# Editing a minibinder against pyridoxamine 5'-phosphate oxidase

A tyrosine sits on a β-strand of the target, pyridoxamine 5'-phosphate oxidase from Actinomycetes, with valines and a glutamate nearby. A 64-residue minibinder lies across this surface. Structures are computed rather than measured, and so is every judgment that an edit strengthens, weakens or preserves binding.

Target: MKLEILGAGECFRLLGTAELGRIAYTDEALPAVVPVNFVLHNRCIVFRTGEGGKLTAAVRNAVVAFEADDFDARARTGWSVTAVGYARVVRGSVERAELAGLGLRPWAPGKQGDFVVIVPEILQGRRIPDPGRPAVNGHSGNPLRQEQFGDRSPWRRGDG

Starting binder: YNFSRTGRTLLRFVRRPIATKGEESPEAIQGPAEFIILIAKALLEPEEFRAFEAEVRRMLREAQ

Co-folded model of the target and the binder:
């Protein structure tokens, strides 16, 4: 059994299955870490903050790190994805309306918060497979399912 | 030193504040750079991280 290093596509897929992550950032020259509820939208990490909150101010136009994971403590398996990039606070009314439709819970009832978007420039993912769950031998012999549609991503180059 | 794509991106994050006109205090540059060093420790292999940290420390000394 070995640690699996994940490609960018799998990292984005896994991020899309999670709802909770952590933002690491600099607050007044000191590191800080807080949990956030997030969604993955257009390959960006989106979350809401409190209006005029210190998190919004600290991350505006700053490099942040974001981490999400899903580990099964009993099986000692799971995955972790880290993204690093700039965070921006959303200001335009059209973009705010689009993001409001993503199902992120408002910061507080009757109060508006800010939307923050993290644009990943670094994406690293790891997975620890379950050592006690070997693949069923019959399933590994059917490769035809993977060749139909998955390789026309616009962000793939054509290089190996 | 031949940095990986990740290492080069992290160095770019450090260089941007140092190269900015109207540079703030050394602490305004040093805090964010220390944070990026911590990120690099988590993301880079040990040998690359040592080279990365040495390069960032050199940049910080020269900016002061």

The binder's first helix and the following loop meet that tyrosine, Y86, while its second helix stretches between target Y25 and Q124. Edited residues always belong to the binder. Each trial is compared with the parent, the best design so far.

## Trial 1: F13N and F35W

F13N with F35W greatly weakens predicted binding. In the parent, F13 rests against target V63, V84, Y86 and E121, and F35 against target A24, Y25 and V64. The variant finds no reliable placement. Asparagine probably covers the valines poorly and tryptophan may be too bulky, but their effects cannot be separated.

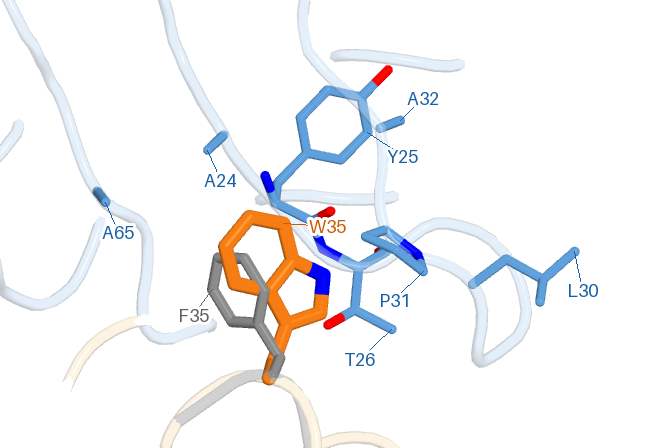
F35W, overlaid on the parent's pose near target A24, Y25 and T26, with the old side chain gray, the new one orange and target residues blue. Each close-up shows one of several predicted models, with close polar atoms joined by dashes; the text goes by what most predictions agree on, which may be fewer bonds.

## Trial 2: L10Q and L43V

With L10Q and L43V, predicted affinity falls far below the parent's. L10 leans on target I122, while L43 meets target T82 and Q124 and hydrogen-bonds to Q124 through its backbone. No dependable pose remains. Glutamine brings polarity to a greasy contact, and valine has less reach than leucine, so either could contribute.

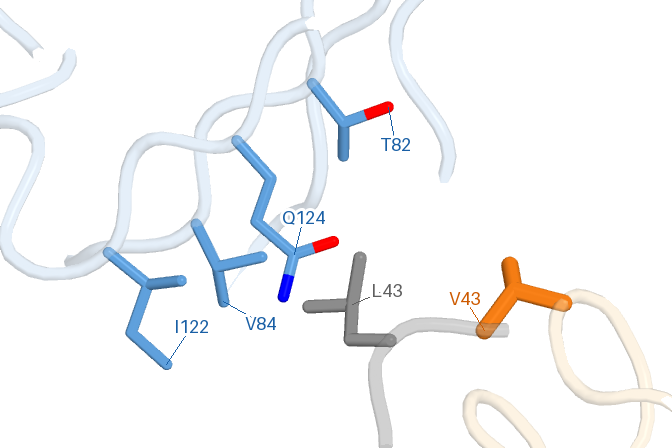
L43V, overlaid on the parent's pose near target T82 and Q124.

## Trial 3: R12H and R16I

In the R12H, R16I variant, the modelled association is much weaker than the parent's. R12 forms a salt bridge with target E121, and R16 lies against target Y86 and hydrogen-bonds to it. Histidine is shorter and mostly neutral, and isoleucine has no polar tip, which may explain why the binder no longer settles.

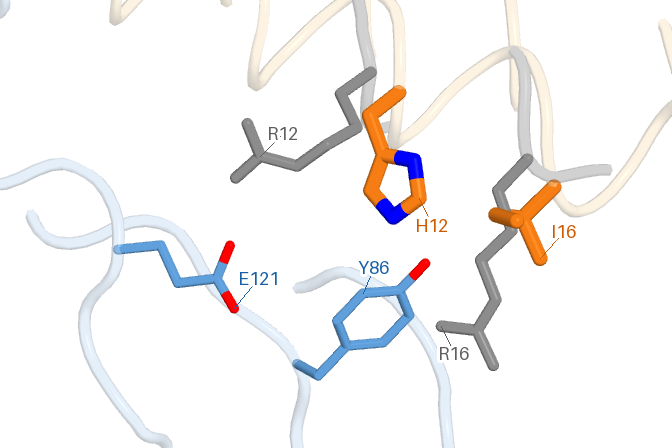
R16I and R12H beside target Y86 and E121.

## Trial 4: T9I, F13D and K21R

T9I, F13D and K21R together signal a large predicted loss of affinity. T9 touches target I122, and loop residue K21 has no lasting contact. Docking becomes uncertain. I suspect the aspartate, which would put a negative charge among the target's valines and near its E121.

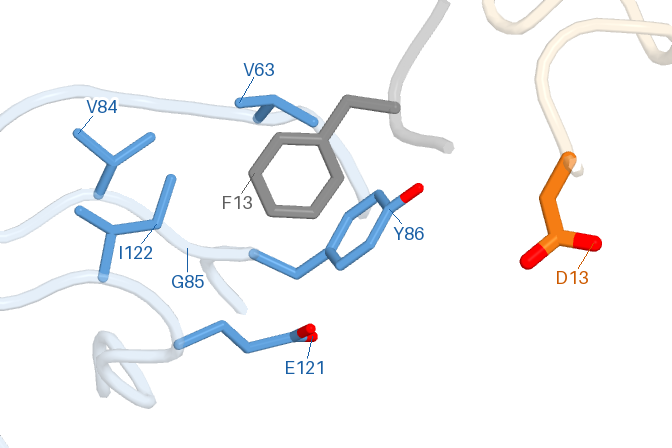
F13D, overlaid on the parent's pose near target V63, V84 and E121.

## Trial 5: T6Y, R12Y and F13W

T6Y, R12Y and F13W sharply weaken predicted binding. Large rings replace the small threonine beside target I122, the arginine paired with target E121, and the central phenylalanine. The variant has no credible pose. Crowding along the first helix and the missing charge are both plausible causes.

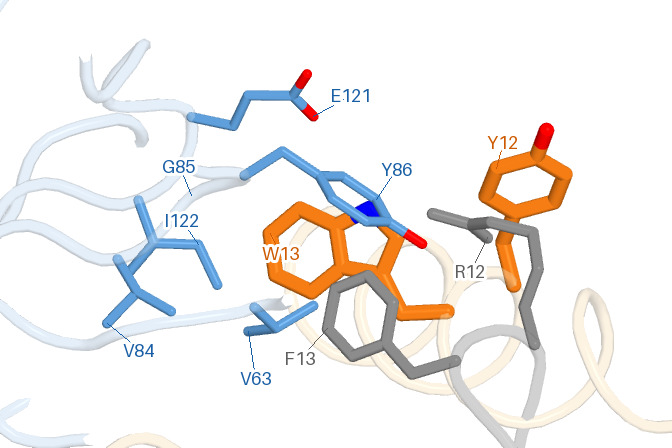
F13W and R12Y near target V84, Y86 and E121.

## Trial 6: R12E, F13E and L43Y

After R12E, F13E and L43Y, computed affinity is greatly diminished. Glutamates now occupy both positions that contacted target E121, likely turning attraction into repulsion. Tyrosine also adds bulk where L43 met target T82 and Q124. The binder's position is left unresolved.

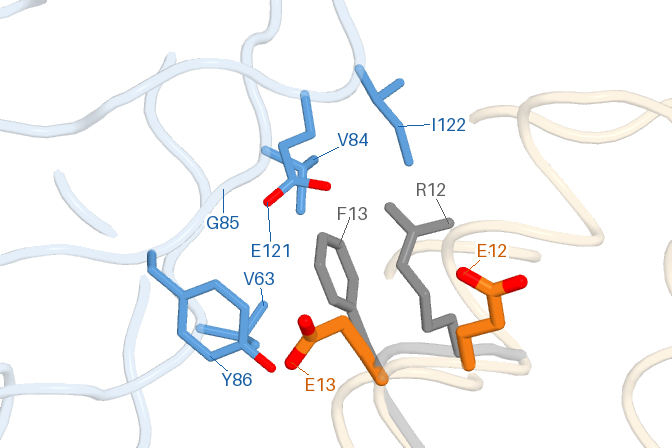
F13E and R12E, overlaid on the parent's pose near target Y86 and E121.

## Trial 7: F35M and L43N

The F35M, L43N variant is expected to hold the target far less tightly. Both edits fall on the second helix: a flexible chain replaces the ring beside target Y25, and a short amide replaces the leucine beside target T82. No clear pose emerges, perhaps because the helix is loosened at both places.

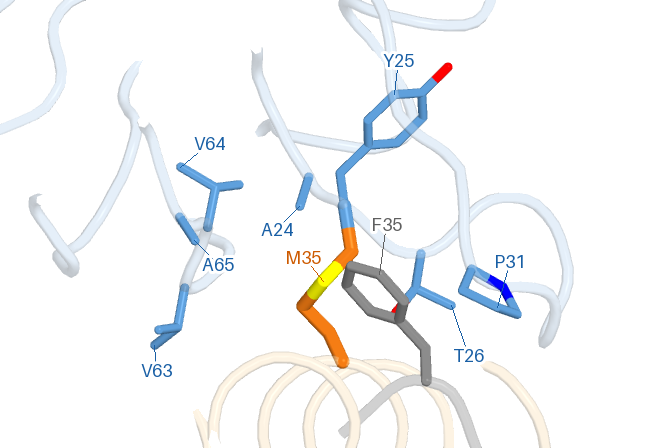
F35M near target A24, Y25 and V64.

## Trial 8: L10M, F13T and I39L

For L10M, F13T and I39L, the prediction is a steep drop in affinity, with no trustworthy placement. L10M, beside target I122, and I39L, against target A65 and V84, preserve hydrophobic character. Threonine covers much less than phenylalanine, making F13T the likeliest cause, though it is not isolated.

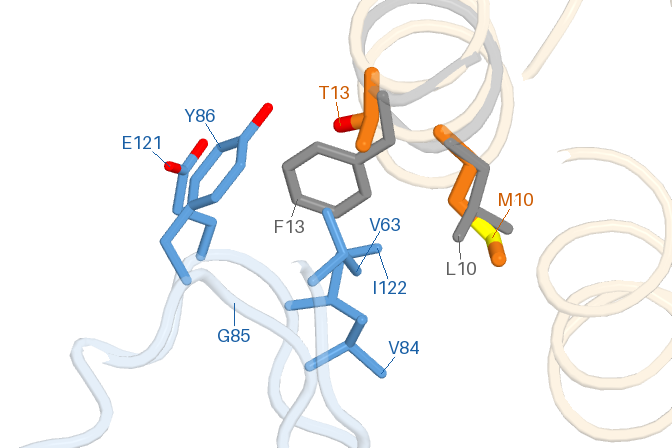
F13T and L10M, overlaid on the parent's pose near target V84, Y86 and I122.

## Trial 9: R12M, F13M and R16Q

R12M, F13M and R16Q weaken predicted binding, plainly though less severely than the preceding edits. Methionine cannot form the salt bridge to target E121, and glutamine offers target Y86 a shorter partner. M13 stays hydrophobic, which may soften the loss, but the pose is still uncertain.

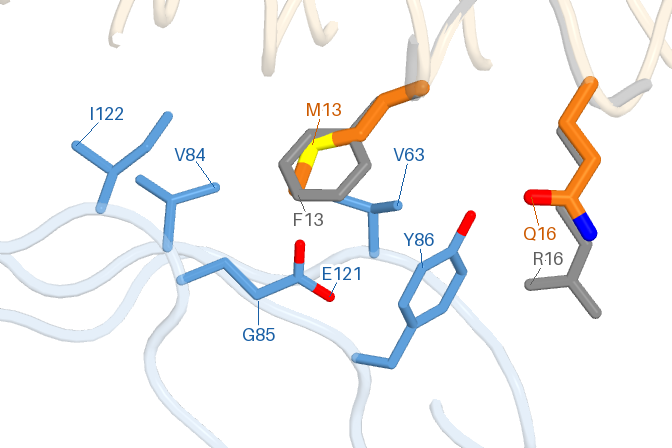
F13M and R16Q, overlaid on the parent's pose near target V63, V84 and Y86.

## Trial 10: T20S and P32R

With T20S and P32R, predicted affinity improves over the parent's. Loop position 20 makes no persistent contact before or after, and R32 only grazes target T26, as proline did. The pose shifts, but the contacts do not explain the gain. Removing proline may let the second helix sit more comfortably. Both edits carry forward into the new parent.

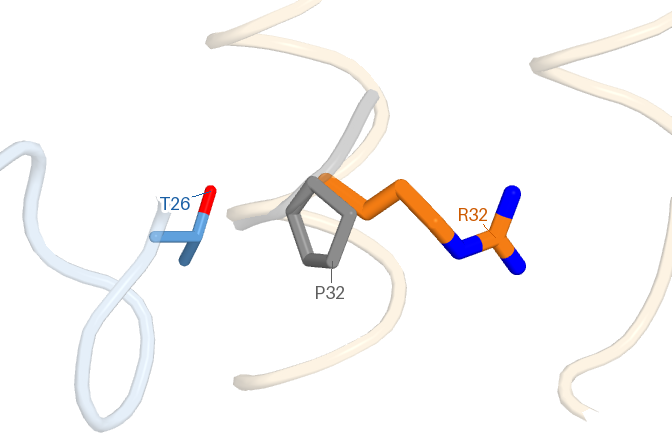
P32R beside target T26, with the old binder overlaid on the new pose.

## Trial 11: L10E, E27L and F35L

In the L10E, E27L, F35L variant, modelled binding is much weaker than the parent's, and no definite pose survives. E27 only brushed target A29, while leucine keeps position 35 hydrophobic beside target Y25. Glutamate at position 10, a charge against target I122, looks the harshest substitution.

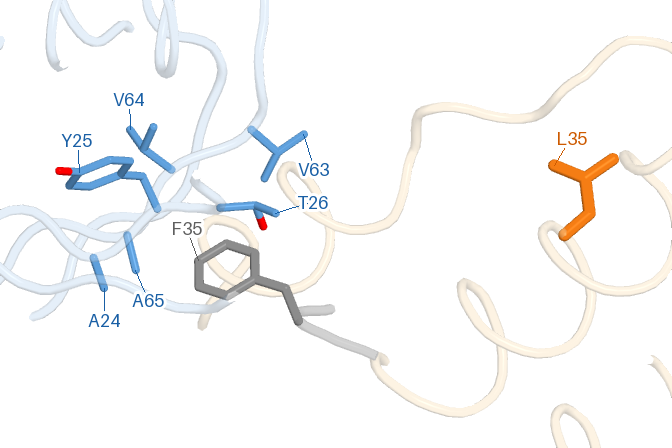
F35L, overlaid on the parent's pose near target A24, Y25 and V64.

## Trial 12: F35H and E48V

F35H with E48V points to a large loss of predicted affinity and leaves the docking in doubt. E48, on the third helix, has no regular target partner. Histidine's polar ring may suit target A24, Y25 and V64 poorly, although E48V could act through the binder's own fold.

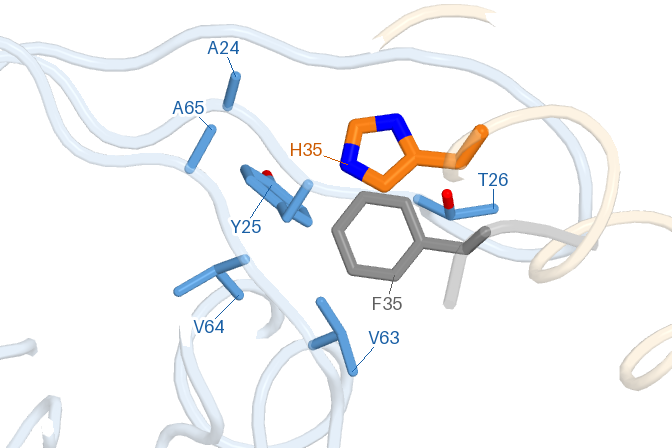
F35H near target A24, Y25 and V64.

## Trial 13: A28V, A42Y and E45W

A28V, A42Y and E45W weaken predicted binding. Position 28 trades a faint touch on target A29 for one on target E28. Previously without steady partners, positions 42 and 45 now skim target Q124 and rest against target R145, respectively. As the pose shifts, L43 gains contact with target I122 but loses its backbone hydrogen bond to Q124. The added contacts may not repay that loss.

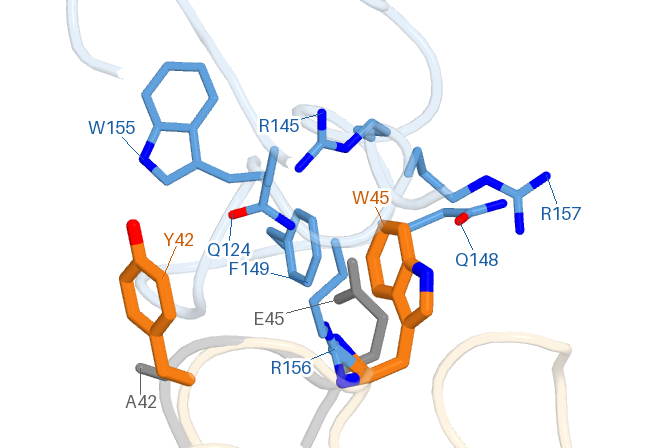
E45W and A42Y near target Q124, R145 and W155.

## Trial 14: R16K, F35M and E45D

Following R16K, F35M and E45D, computed affinity is below the parent's. R16 lay against target Y86, which K16 scarcely reaches. In the shifted pose, M35 keeps target Y25 but gives up A24 and V64, and position 45 stays uninvolved. Thinner contact around both tyrosines could account for the decline.

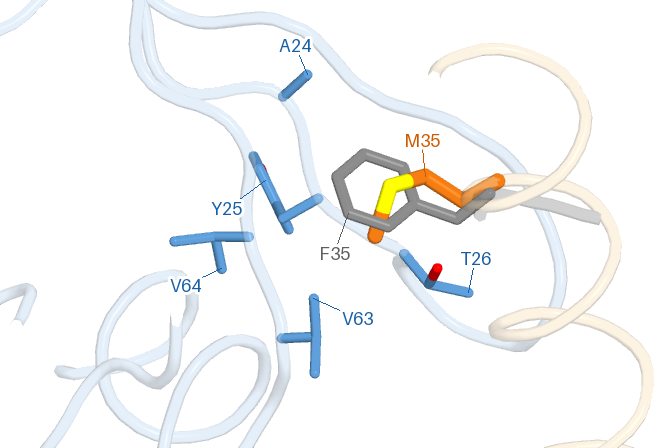
F35M near target A24, Y25 and V64, with the old binder overlaid on the new pose.

## Trial 15: I18V, E24K and F35L

The I18V, E24K, F35L variant is predicted to bind far more strongly than the parent. V18 sits against target N61, which isoleucine only grazed. L35 keeps target A24 and Y25 while releasing V64, and position 24 still has no steady partner.

The pose shifts and the loop engages: binder P17 and A19 form backbone-to-backbone hydrogen bonds with target V63 and N61, respectively, and A19 also meets target Y86. Smaller side chains may let the loop approach the strand, though no single edit can take the credit. F35L also appeared in trial 11, so its companions evidently matter. All three edits carry forward.

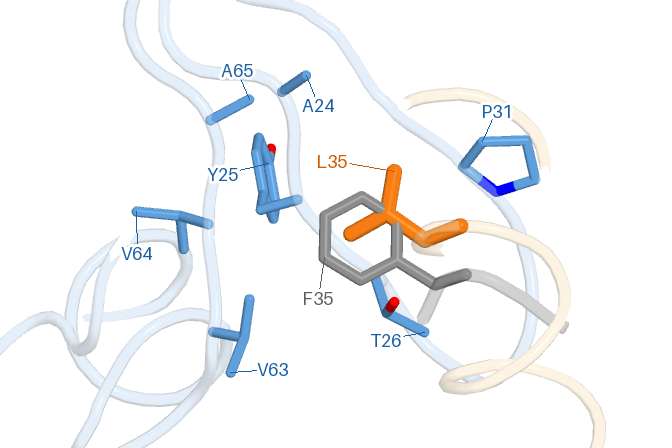
F35L near target A24, Y25 and V64.

## Trial 16: E27D, G31Y and R32A

E27D, G31Y and R32A register a predicted loss of affinity. Y31 lies against target E28 and A29, where glycine only brushed T26 and A29. However, D27 loses a slight touch on target A29, and A32 hardly reaches target T26, which R32 sits against in this parent. The new ring apparently does not compensate.

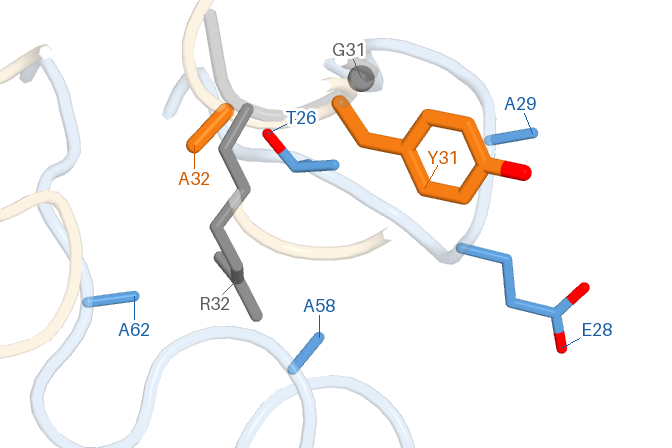
G31Y and R32A near target T26, E28 and A29.

## Trial 17: T6L, F13A and L43I

T6L, F13A and L43I severely weaken predicted binding, leaving no convincing pose. Leucine enlarges position 6 beside target I122, and isoleucine moves the branch point beside target T82 and Q124. Alanine removes the ring that covered target V63, V84 and Y86, probably the costliest change.

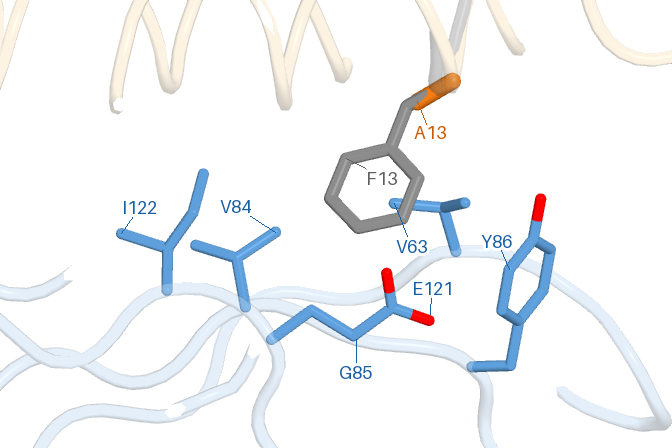
F13A, overlaid on the parent's pose near target V63, V84 and Y86.

## What this target wants from a binder

The best design comes from trial 15 and carries I18V, T20S, E24K, P32R and F35L. Its interface is modelled with confidence, and its predicted binding is far stronger than the starting design's.

Final binder: YNFSRTGRTLLRFVRRPVASKGEKSPEAIQGRAELIILIAKALLEPEEFRAFEAEVRRMLREAQ

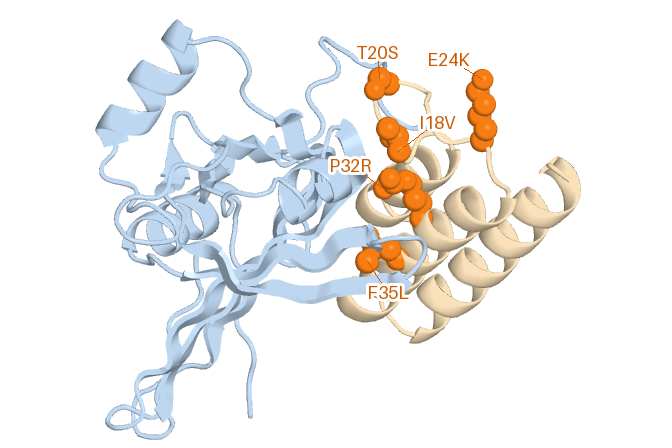
The final complex, with the target pale blue, the binder pale orange and side chains that differ from the start as orange spheres.

Edits always came in groups, so preferences at single positions are inferences. On the first helix, the predictions favor F13 over target V63, V84 and Y86, a positive R12 opposite target E121, and T6, T9 and L10 around target I122. In the loop, they favor keeping R16 by target Y86, with compact V18 and A19 and a backbone free to pair with target N61 and V63.

On the second helix, they favor R32's long side chain at target T26 and hydrophobic residues beyond it: L35 at target A24 and Y25, L38 at P31, I39 at A65 and V84, and L43 at T82, with its backbone bonded to Q124.

The predictions argue against replacing F13, placing acids near target E121, putting polar groups at binder positions 10, 35 or 43, and adding large rings at the rim merely to gain contact.